Target, the TrpR-like protein YerC/YecD from the Terrabacteria group: MEVGSKLRDPLIDRLFEDILLLESKEECYRFFADLCTVGEIKALAQRLEVARMLYDNKTYAAIGERTGASTATISRVKRFLEYGAGGYSLILTREQTRKKKTTDAVEGKRTREENAGGD

Starting antibody Fv: VH: QVQLVQSGGGVVQPRRSLRLSCAASGFTIEGYAMHWVRQAPGKGLEWVAVINAYAGLTYYADSVKGRFTVSRDNSKNTLYLQMNSLRAEDTSVYYCARVYLEDDEDDDVPTYMDTWGQGTLVTVSS VL: QPVLTQPPSASGSPGQRVTISCSGSSSNIGNGLVNWYQQLPGTAPKLLIYSDNKRASGVPDRFSGSKSGTSASLAISGLQSEDEAVYYCAADDSSGLGYYVFGGGTKLTVL

Folding the sequences together gives this model.
């Protein structure tokens, strides 16, 4: 059975369809603040930062210091990054593409004071 | 039935190239991480490379980095190992293996090579 | 040199119990899960034990695994002639993304 097949469910399908309706970081804050506890959001954010740091070849010690994650958490995230459904890889490669676009746009700098606070 | 059938081995001279194939049946290769593992004659197992599911990120043992390339062709359901700049110490039986990740609700996430190909011999000899 | 250390050989008589050790470090066994692979003569390896102590499908309960700290052990009770094989421990290694390590293998002889 392929990775991720256990998640197939009409309610989960609808959740993902509705997540795709979000168009900004500000809308994500509003939706997930209603949907999740603060603890749930922090746990998701921690696991993603662990994955990012592993992708950047950081040590377990550095990851633990930055994120507060236990070695058990770091090892679990590493296993999914290496052997999972490719979801971490998908997002992290898209982040690199977006980061390159932001770097290329820096010469033509635009400052949006009222929008930058959301970043 | 889940199977991995390998081909493409043989005798080659040093500094030449060879491509190994690992054809999957009974599952969709894109959805699984895949390892290459080799075994020199009379020696133990040595990890060579891995390609992850879907995104296809690759990682290599230091001994082969820069010389070997893992890839897959999802339309043929086949994994490849391109071996360039071959050396005598690359002489081995090469295995492909599927990684199974058991996603459960516990912290313990089992991962293991649940299915192996039959192996193919590569001999690098003058 | 294999990253995980195993004795190169082990032996026992039919019906006896034998253990095979595997010594690693905090970068592999200490941080992760240990798998054991059996390689019968002339064949590809196959999974025997996963996640330190869980048996693969079809593996008899006379095979068992354990882990303590940075060391792991495979035990075979009720030894049978068909158990004659090479046994490898294996684990992920935290020194690099994607890295995987094997022990040197233990050749088990049934007397």
């Amino acid at each position: 059975m392929e990775v991720g097949s256990k998640l197939r469910d009409p309610l989960i399908d609808r959740l993902f369809e509705d997540i795709l309706l979000l168009e900004s970081k500000e809308e994500c804050y509003r939706f997930f603040a209603d949907l999740c506890t603060v603890g749930e959001i922090k746990a998701l954010a921690q696991r993603l930062e662990v994955a990012r740091m592993l992708y950047d070849n950081k040590t377990y010690a550095a990851i633990g210091e930055r994120t507060g994650a236990s070695t058990a958490t770091i090892s679990r995230v590493k296993r999914f990054l290496e052997y999972g459904a490719g979801g971490y890889s998908l997002i992290l490669t898209r982040e690199q593409t977006r980061k390159k676009k932001t770097t290329d746009a820096v010469e033509g700098k635009r400052t949006r004071e009222e929008n930058a606070g959301g970043d | 039935q889940v199977q991995l059938v390998q081909s493409g081995g043989g005798v080659v001279q040093p500094r030449r190239s060879l491509r190994l194939s690992c054809a999957a049946s009974g599952f969709t290769i894109e959805g699984y991480a895949m390892h290459w593992v080799r075994q020199a004659p009379g020696k133990g197992l040595e990890w060579v490379a891995v390609i992850n599911a879907y995104a296809g990120l690759t990682y290599y043992a230091d001994s082969v980095k820069g010389r070997f390339t893992v890839s897959r062709d999802n339309s043929k359901n086949t994994l490849y190992l391109q071996m360039n700049s071959l050396r005598a110490e690359d002489t081995s039986v090469y295995y492909c293996a599927r990684v199974y990740l058991e996603d459960d609700e516990d912290d313990d996430v089992p991962t293991y090579m649940d299915t192996w190909g039959q192996g193919t011999l590569v001999t690098v000899s003058s | 040199q294999p990253v995980l250390t195993q004795p190169p050989s082990a032996s026992g008589s039919p019906g006896q119990r034998v253990t095979i050790s595997c010594s690693g470090s905090s970068s592999n066994i200490g941080n992760g899960l240990v798998n054991w692979y059996q390689q019968l003569p002339g064949t590809a390896p196959k999974l025997l034990i996963y996640s330190d102590n869980k048996r693969a499908s079809g593996v008899p309960d006379r095979f068992s695994g354990s882990k303590s700290g940075t060391s792991a052990s495979l035990a075979i009770s009720g030894l049978q002639s068909e158990d004659e094989a090479v046994y490898y421990c294996a684990a992920d290694d935290s020194s690099g993304l994607g890295y995987y390590v094997f022990g040197g293998g233990t050749k088990l002889t049934v007397l």

The site centred on a helical stretch of the target, where Phe80 and Tyr83 lay among the charged Arg76, Arg79 and Glu82. It extended to Tyr55, Tyr60, Ser89 and the N-terminus. Binder residues are labelled VH or VL here, unlabelled residues belong to the target, and numbering is sequential along each chain. All structures and effects were computed, not measured, with each outcome drawn from comparing the scores of predicted interfaces. Each variant was built on the reference, meaning the best design so far, and judged against it.

The first variant combined VH Thr28His with VL Asp92Arg and was far inferior by the score. VH Thr28 in CDR-H1 had hydrogen-bonded to Glu2, while VL Asp92 in CDR-L3 had bonded to Tyr83 and sat near the like-charged Glu82. The variant could not be placed reliably on the target, so its contacts offered no explanation.

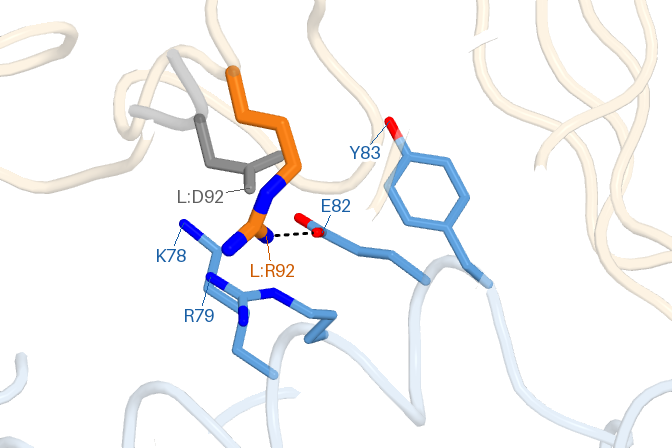
VL Asp92Arg, with the old side chain gray, the new one orange, and target Lys78, Arg79, Glu82 and Tyr83 blue. Only one of the repeated predictions is pictured each time, with dashes for its possible hydrogen bonds; a bond that most other predictions lack is treated as absent in the text.

VH Gly31Thr, VH Ala55Asp and VL Gly32Met together were predicted to boost binding. Both glycines had only grazed the target. Now VH Thr31 lay against Glu2 and shared a backbone hydrogen bond with Met1, while VL Met32 in CDR-L1 reached Tyr60 and Lys78. In CDR-H2, VH Asp55 added a hydrogen bond to Ser89. Filling unused space probably helped, though no single edit could be credited. All three were carried forward.

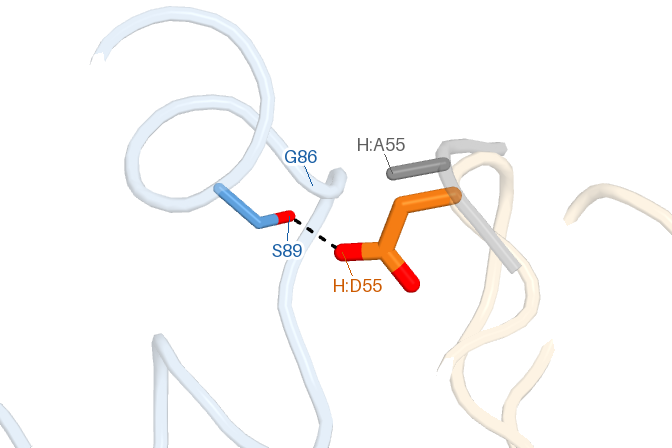
VH Ala55Asp with target Gly86 and Ser89.

A variant with VH Asp107Gly, VL Asp92Leu and VL Ser94Ala came out behind in the prediction and was dropped. VL Leu92 removed the charge near Glu82 and rested on Arg79 and Tyr83, but could not hydrogen-bond. VL Ala94 still met Tyr60, and VH position 107 remained marginal to the interface. Lost polar groups or a more flexible CDR-H3 may have outweighed any relief from repulsion.

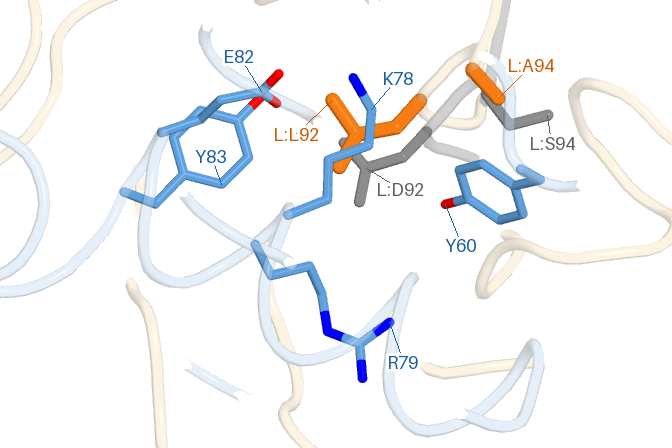
VL Asp92Leu and VL Ser94Ala with target Tyr60, Arg79, Glu82 and Tyr83.

Combining VH Tyr32Pro, VH Val109Thr and VL Asp93Glu gave a poorer predicted binder, leaving the reference unchanged. The proline lost the tyrosine's contact with Met1. VH Thr109 in CDR-H3 kept Phe80 and the backbone bond to Arg79 but no longer leaned on Arg76, while VL Glu93 preserved a backbone bond to Lys78. Reduced packing at the VH positions was the likeliest cost.

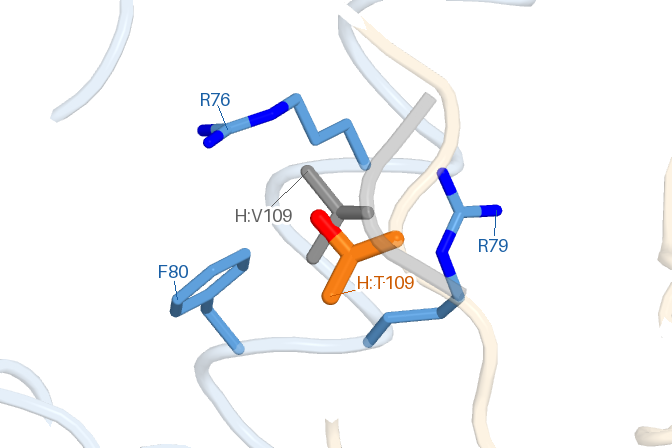
VH Val109Thr with target Arg76, Arg79 and Phe80.

The CDR-H2 pair VH Asn52Trp and VH Leu57Lys was superior by the score and entered the reference. The asparagine had touched only Glu82, whereas the tryptophan spread across Tyr55, Leu81 and Glu82. VH Lys57 met Tyr55 as the leucine had. A broad indole ring plausibly suited this partly hydrophobic patch, although neither edit was tested alone.

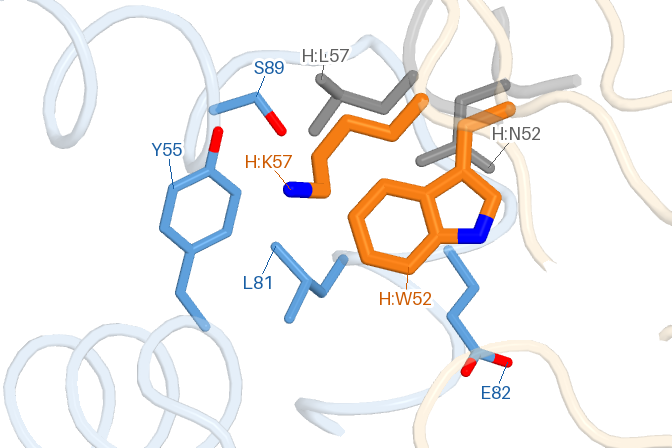
VH Asn52Trp and VH Leu57Lys with target Tyr55, Leu81, Glu82 and Ser89.

VL Asp92Gln, made alone, came out ahead in the prediction and was kept. The neutral amide hydrogen-bonded to Glu82, where the aspartate had presented a like charge, and stayed against Tyr83. It gave up the bond to that tyrosine, but VH His35 formed one instead, and VH Trp52 also reached Ser89. The gain probably came from turning repulsion into a hydrogen bond while leaving Tyr83 with a partner.

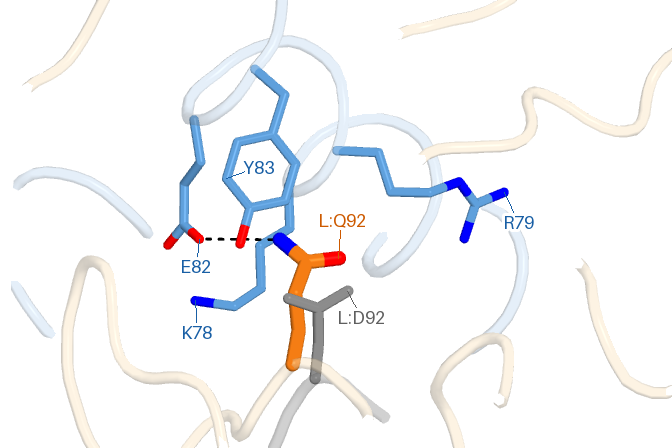
VL Asp92Gln with target Lys78, Arg79, Glu82 and Tyr83.

VH Asp103Glu, VH Thr111Val and VL Leu33Gln were predicted to be tolerated as a set, but brought no gain and were not kept. VH Glu103 traded Phe80 for Met1 while retaining a backbone bond to Lys6. VH Val111 still lay against Arg79 and Tyr83, and VL Gln33 against Arg79, suggesting that these contacts depended little on polarity.

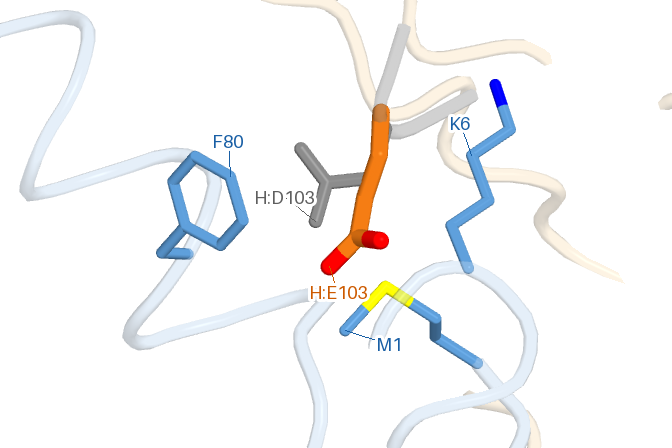
VH Asp103Glu with target Met1, Lys6 and Phe80.

The single edit VH Val109Asp scored about level with the reference, which stayed in place. The aspartate formed a salt bridge with Arg76 and retained the Arg79 and Phe80 contacts, but VH Asp107 lost its backbone bond to Arg76. That loss, or the cost of stripping water from a carboxylate, may have cancelled the new attraction.

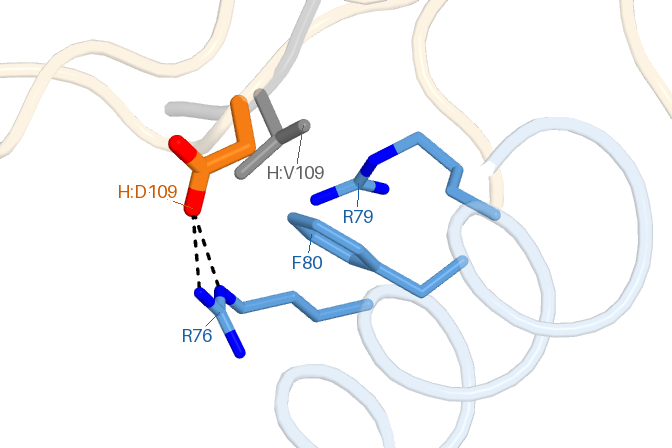
VH Val109Asp with target Arg76, Arg79 and Phe80.

Pairing VL Leu33Gln with VL Gln92Asn was predicted to diminish binding, and neither was retained. VL Gln33 still touched Arg79. VL Asn92, one methylene shorter than glutamine, bonded to Tyr83 instead of Glu82, and VH His35 no longer packed against Tyr83. Since VL Leu33Gln had been tolerated in another combination, the shorter amide was the likelier cause.

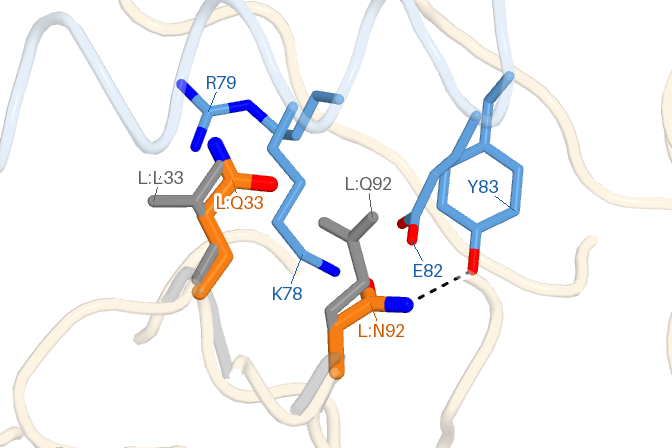
VL Gln92Asn and VL Leu33Gln with target Lys78, Arg79, Glu82 and Tyr83.

VH Leu101Tyr, in CDR-H3, was inferior by the score and was set aside. The leucine had nestled among Met1, Phe80 and Tyr83, and the tyrosine kept both aromatic neighbours but exchanged Met1 for Gly84. VH Glu102 gained a salt bridge to Lys6, yet VH Asp103 lost its bond to that lysine and VH Val109 lost Arg76. The larger ring seemed to unsettle the surrounding loop.

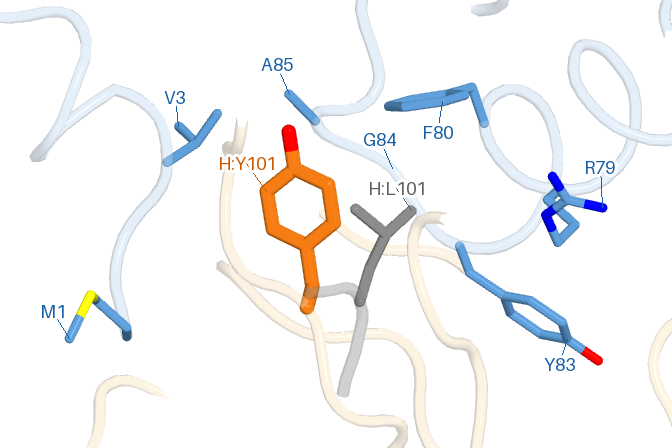
VH Leu101Tyr with target Met1, Phe80, Tyr83 and Gly84.

With VH Ala33Thr, VH Tyr59Glu and VL Gln92Glu, the design fell far behind in the prediction, so the reference stood. VL Glu92 made a salt bridge with Lys78 but put negative charge back beside Glu82. VH Thr33 added a bond to the Glu82 backbone, and VH Glu59 lost a glancing contact with Tyr55. Renewed repulsion was a reasonable suspect, although VH His35, VH Trp52 and VL Leu97 also lost contacts.

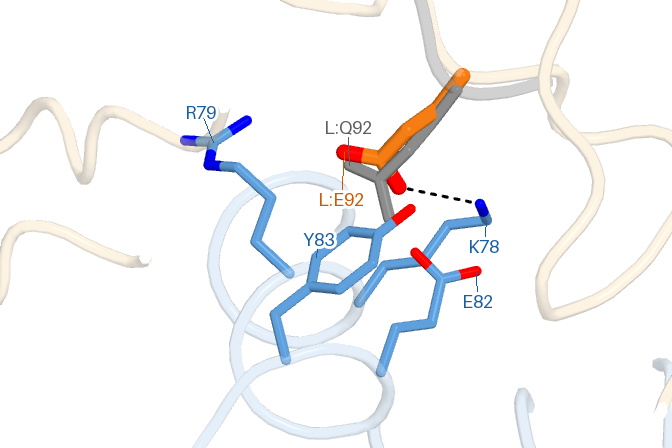
VL Gln92Glu with target Lys78, Arg79, Glu82 and Tyr83.

The reversions VH Thr31Gly and VH Trp52Asn, together with VL Gln92Lys, were predicted to be severely damaging and were discarded. They replaced residues that had engaged the N-terminus, the patch around Leu81, and Glu82. No dependable binding orientation emerged, so the blame could not be divided.

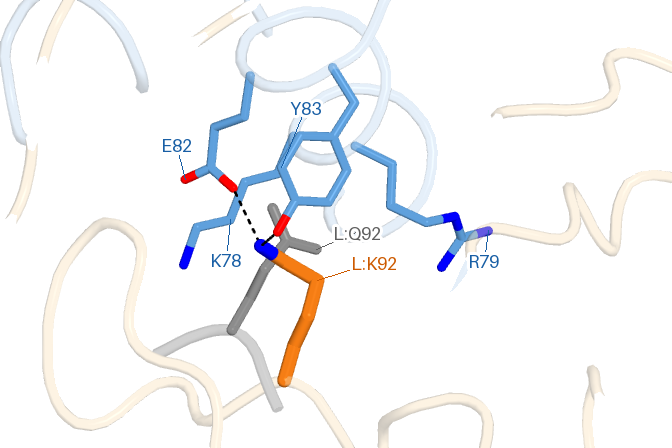
VL Gln92Lys with target Lys78, Arg79, Glu82 and Tyr83.

VH Asp103Glu with VL Ser94Thr made a poorer predicted binder and was not adopted. VH Glu103 again swapped Phe80 for Met1, and VL Thr94 touched Tyr60 as the serine had. Elsewhere, VH Trp52 lost Ser89 and VH Asp107 lost its bond to Arg76, but the edited residues' own contacts did not clearly explain the decline.

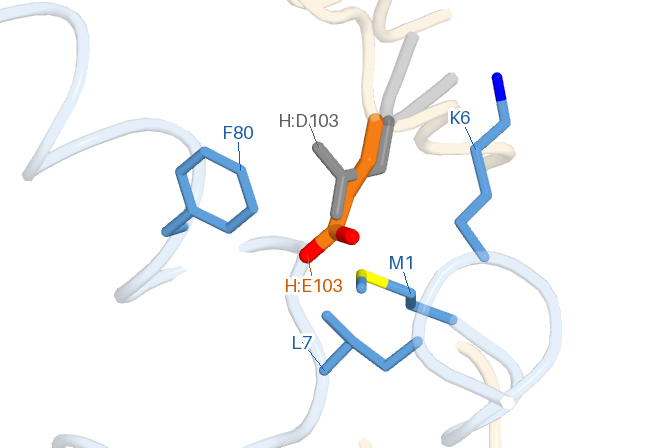
VH Asp103Glu with target Met1, Lys6, Leu7 and Phe80.

On its own, VH Asp103Glu was essentially neutral in the prediction, and the reference was retained. The glutamate left Phe80, lay against Met1 and Lys6, and kept the backbone bond to Lys6. This pointed to VL Ser94Thr as the liability in the preceding pair, perhaps because its extra methyl group fitted poorly beside Tyr60.

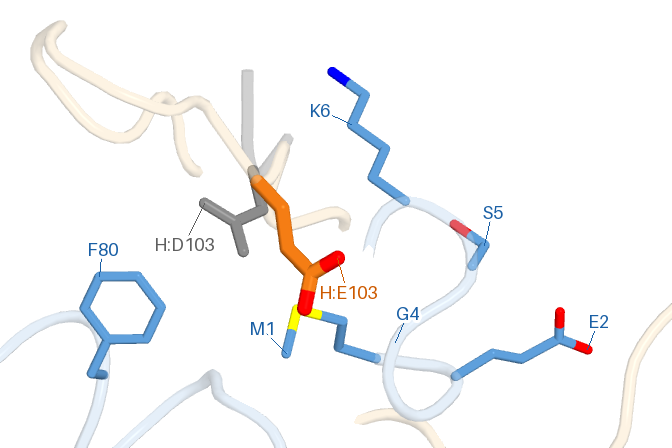
VH Asp103Glu with target Met1, Glu2, Lys6 and Phe80.

The best design overall carried VH Gly31Thr, VH Asn52Trp, VH Ala55Asp, VH Leu57Lys, VL Gly32Met and VL Asp92Gln. It was far superior to the start by the score, and its interface was predicted with confidence.

Final Fv: VH: QVQLVQSGGGVVQPRRSLRLSCAASGFTIETYAMHWVRQAPGKGLEWVAVIWAYDGKTYYADSVKGRFTVSRDNSKNTLYLQMNSLRAEDTSVYYCARVYLEDDEDDDVPTYMDTWGQGTLVTVSS VL: QPVLTQPPSASGSPGQRVTISCSGSSSNIGNMLVNWYQQLPGTAPKLLIYSDNKRASGVPDRFSGSKSGTSASLAISGLQSEDEAVYYCAAQDSSGLGYYVFGGGTKLTVL

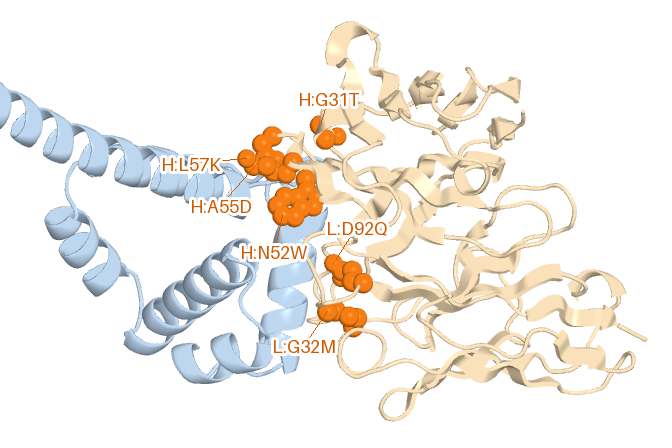
The final complex, with the target pale blue, the binder pale orange and side chains that differ from the start as orange spheres.

The predictions favored a binder that surrounded Phe80 and Tyr83 with compact side chains, namely VH Ala33, VH Val99, VH Leu101, VH Val109 and VH Thr111, with VH His35 hydrogen-bonding to Tyr83. The clearest preference was at VL position 92, for a neutral amide long enough to reach Glu82. Around this core, the favored combinations placed a broad aromatic at VH 52, a hydrogen-bond acceptor for Ser89 at VH 55, threonine at VH 31 by the N-terminus, and methionine at VL 32 against Tyr60 and Lys78.

Glutamate at VH 103 and aspartate at VH 109 were tolerated without benefit. The predictions argued against tyrosine at VH 101 and, less directly, against charged, shorter or nonpolar replacements for VL Gln92, threonine at VL 94 and proline at VH 32. No variant that gained a salt bridge in these comparisons came out ahead, so close packing and well-placed hydrogen bonds appeared to matter more than added charge pairs.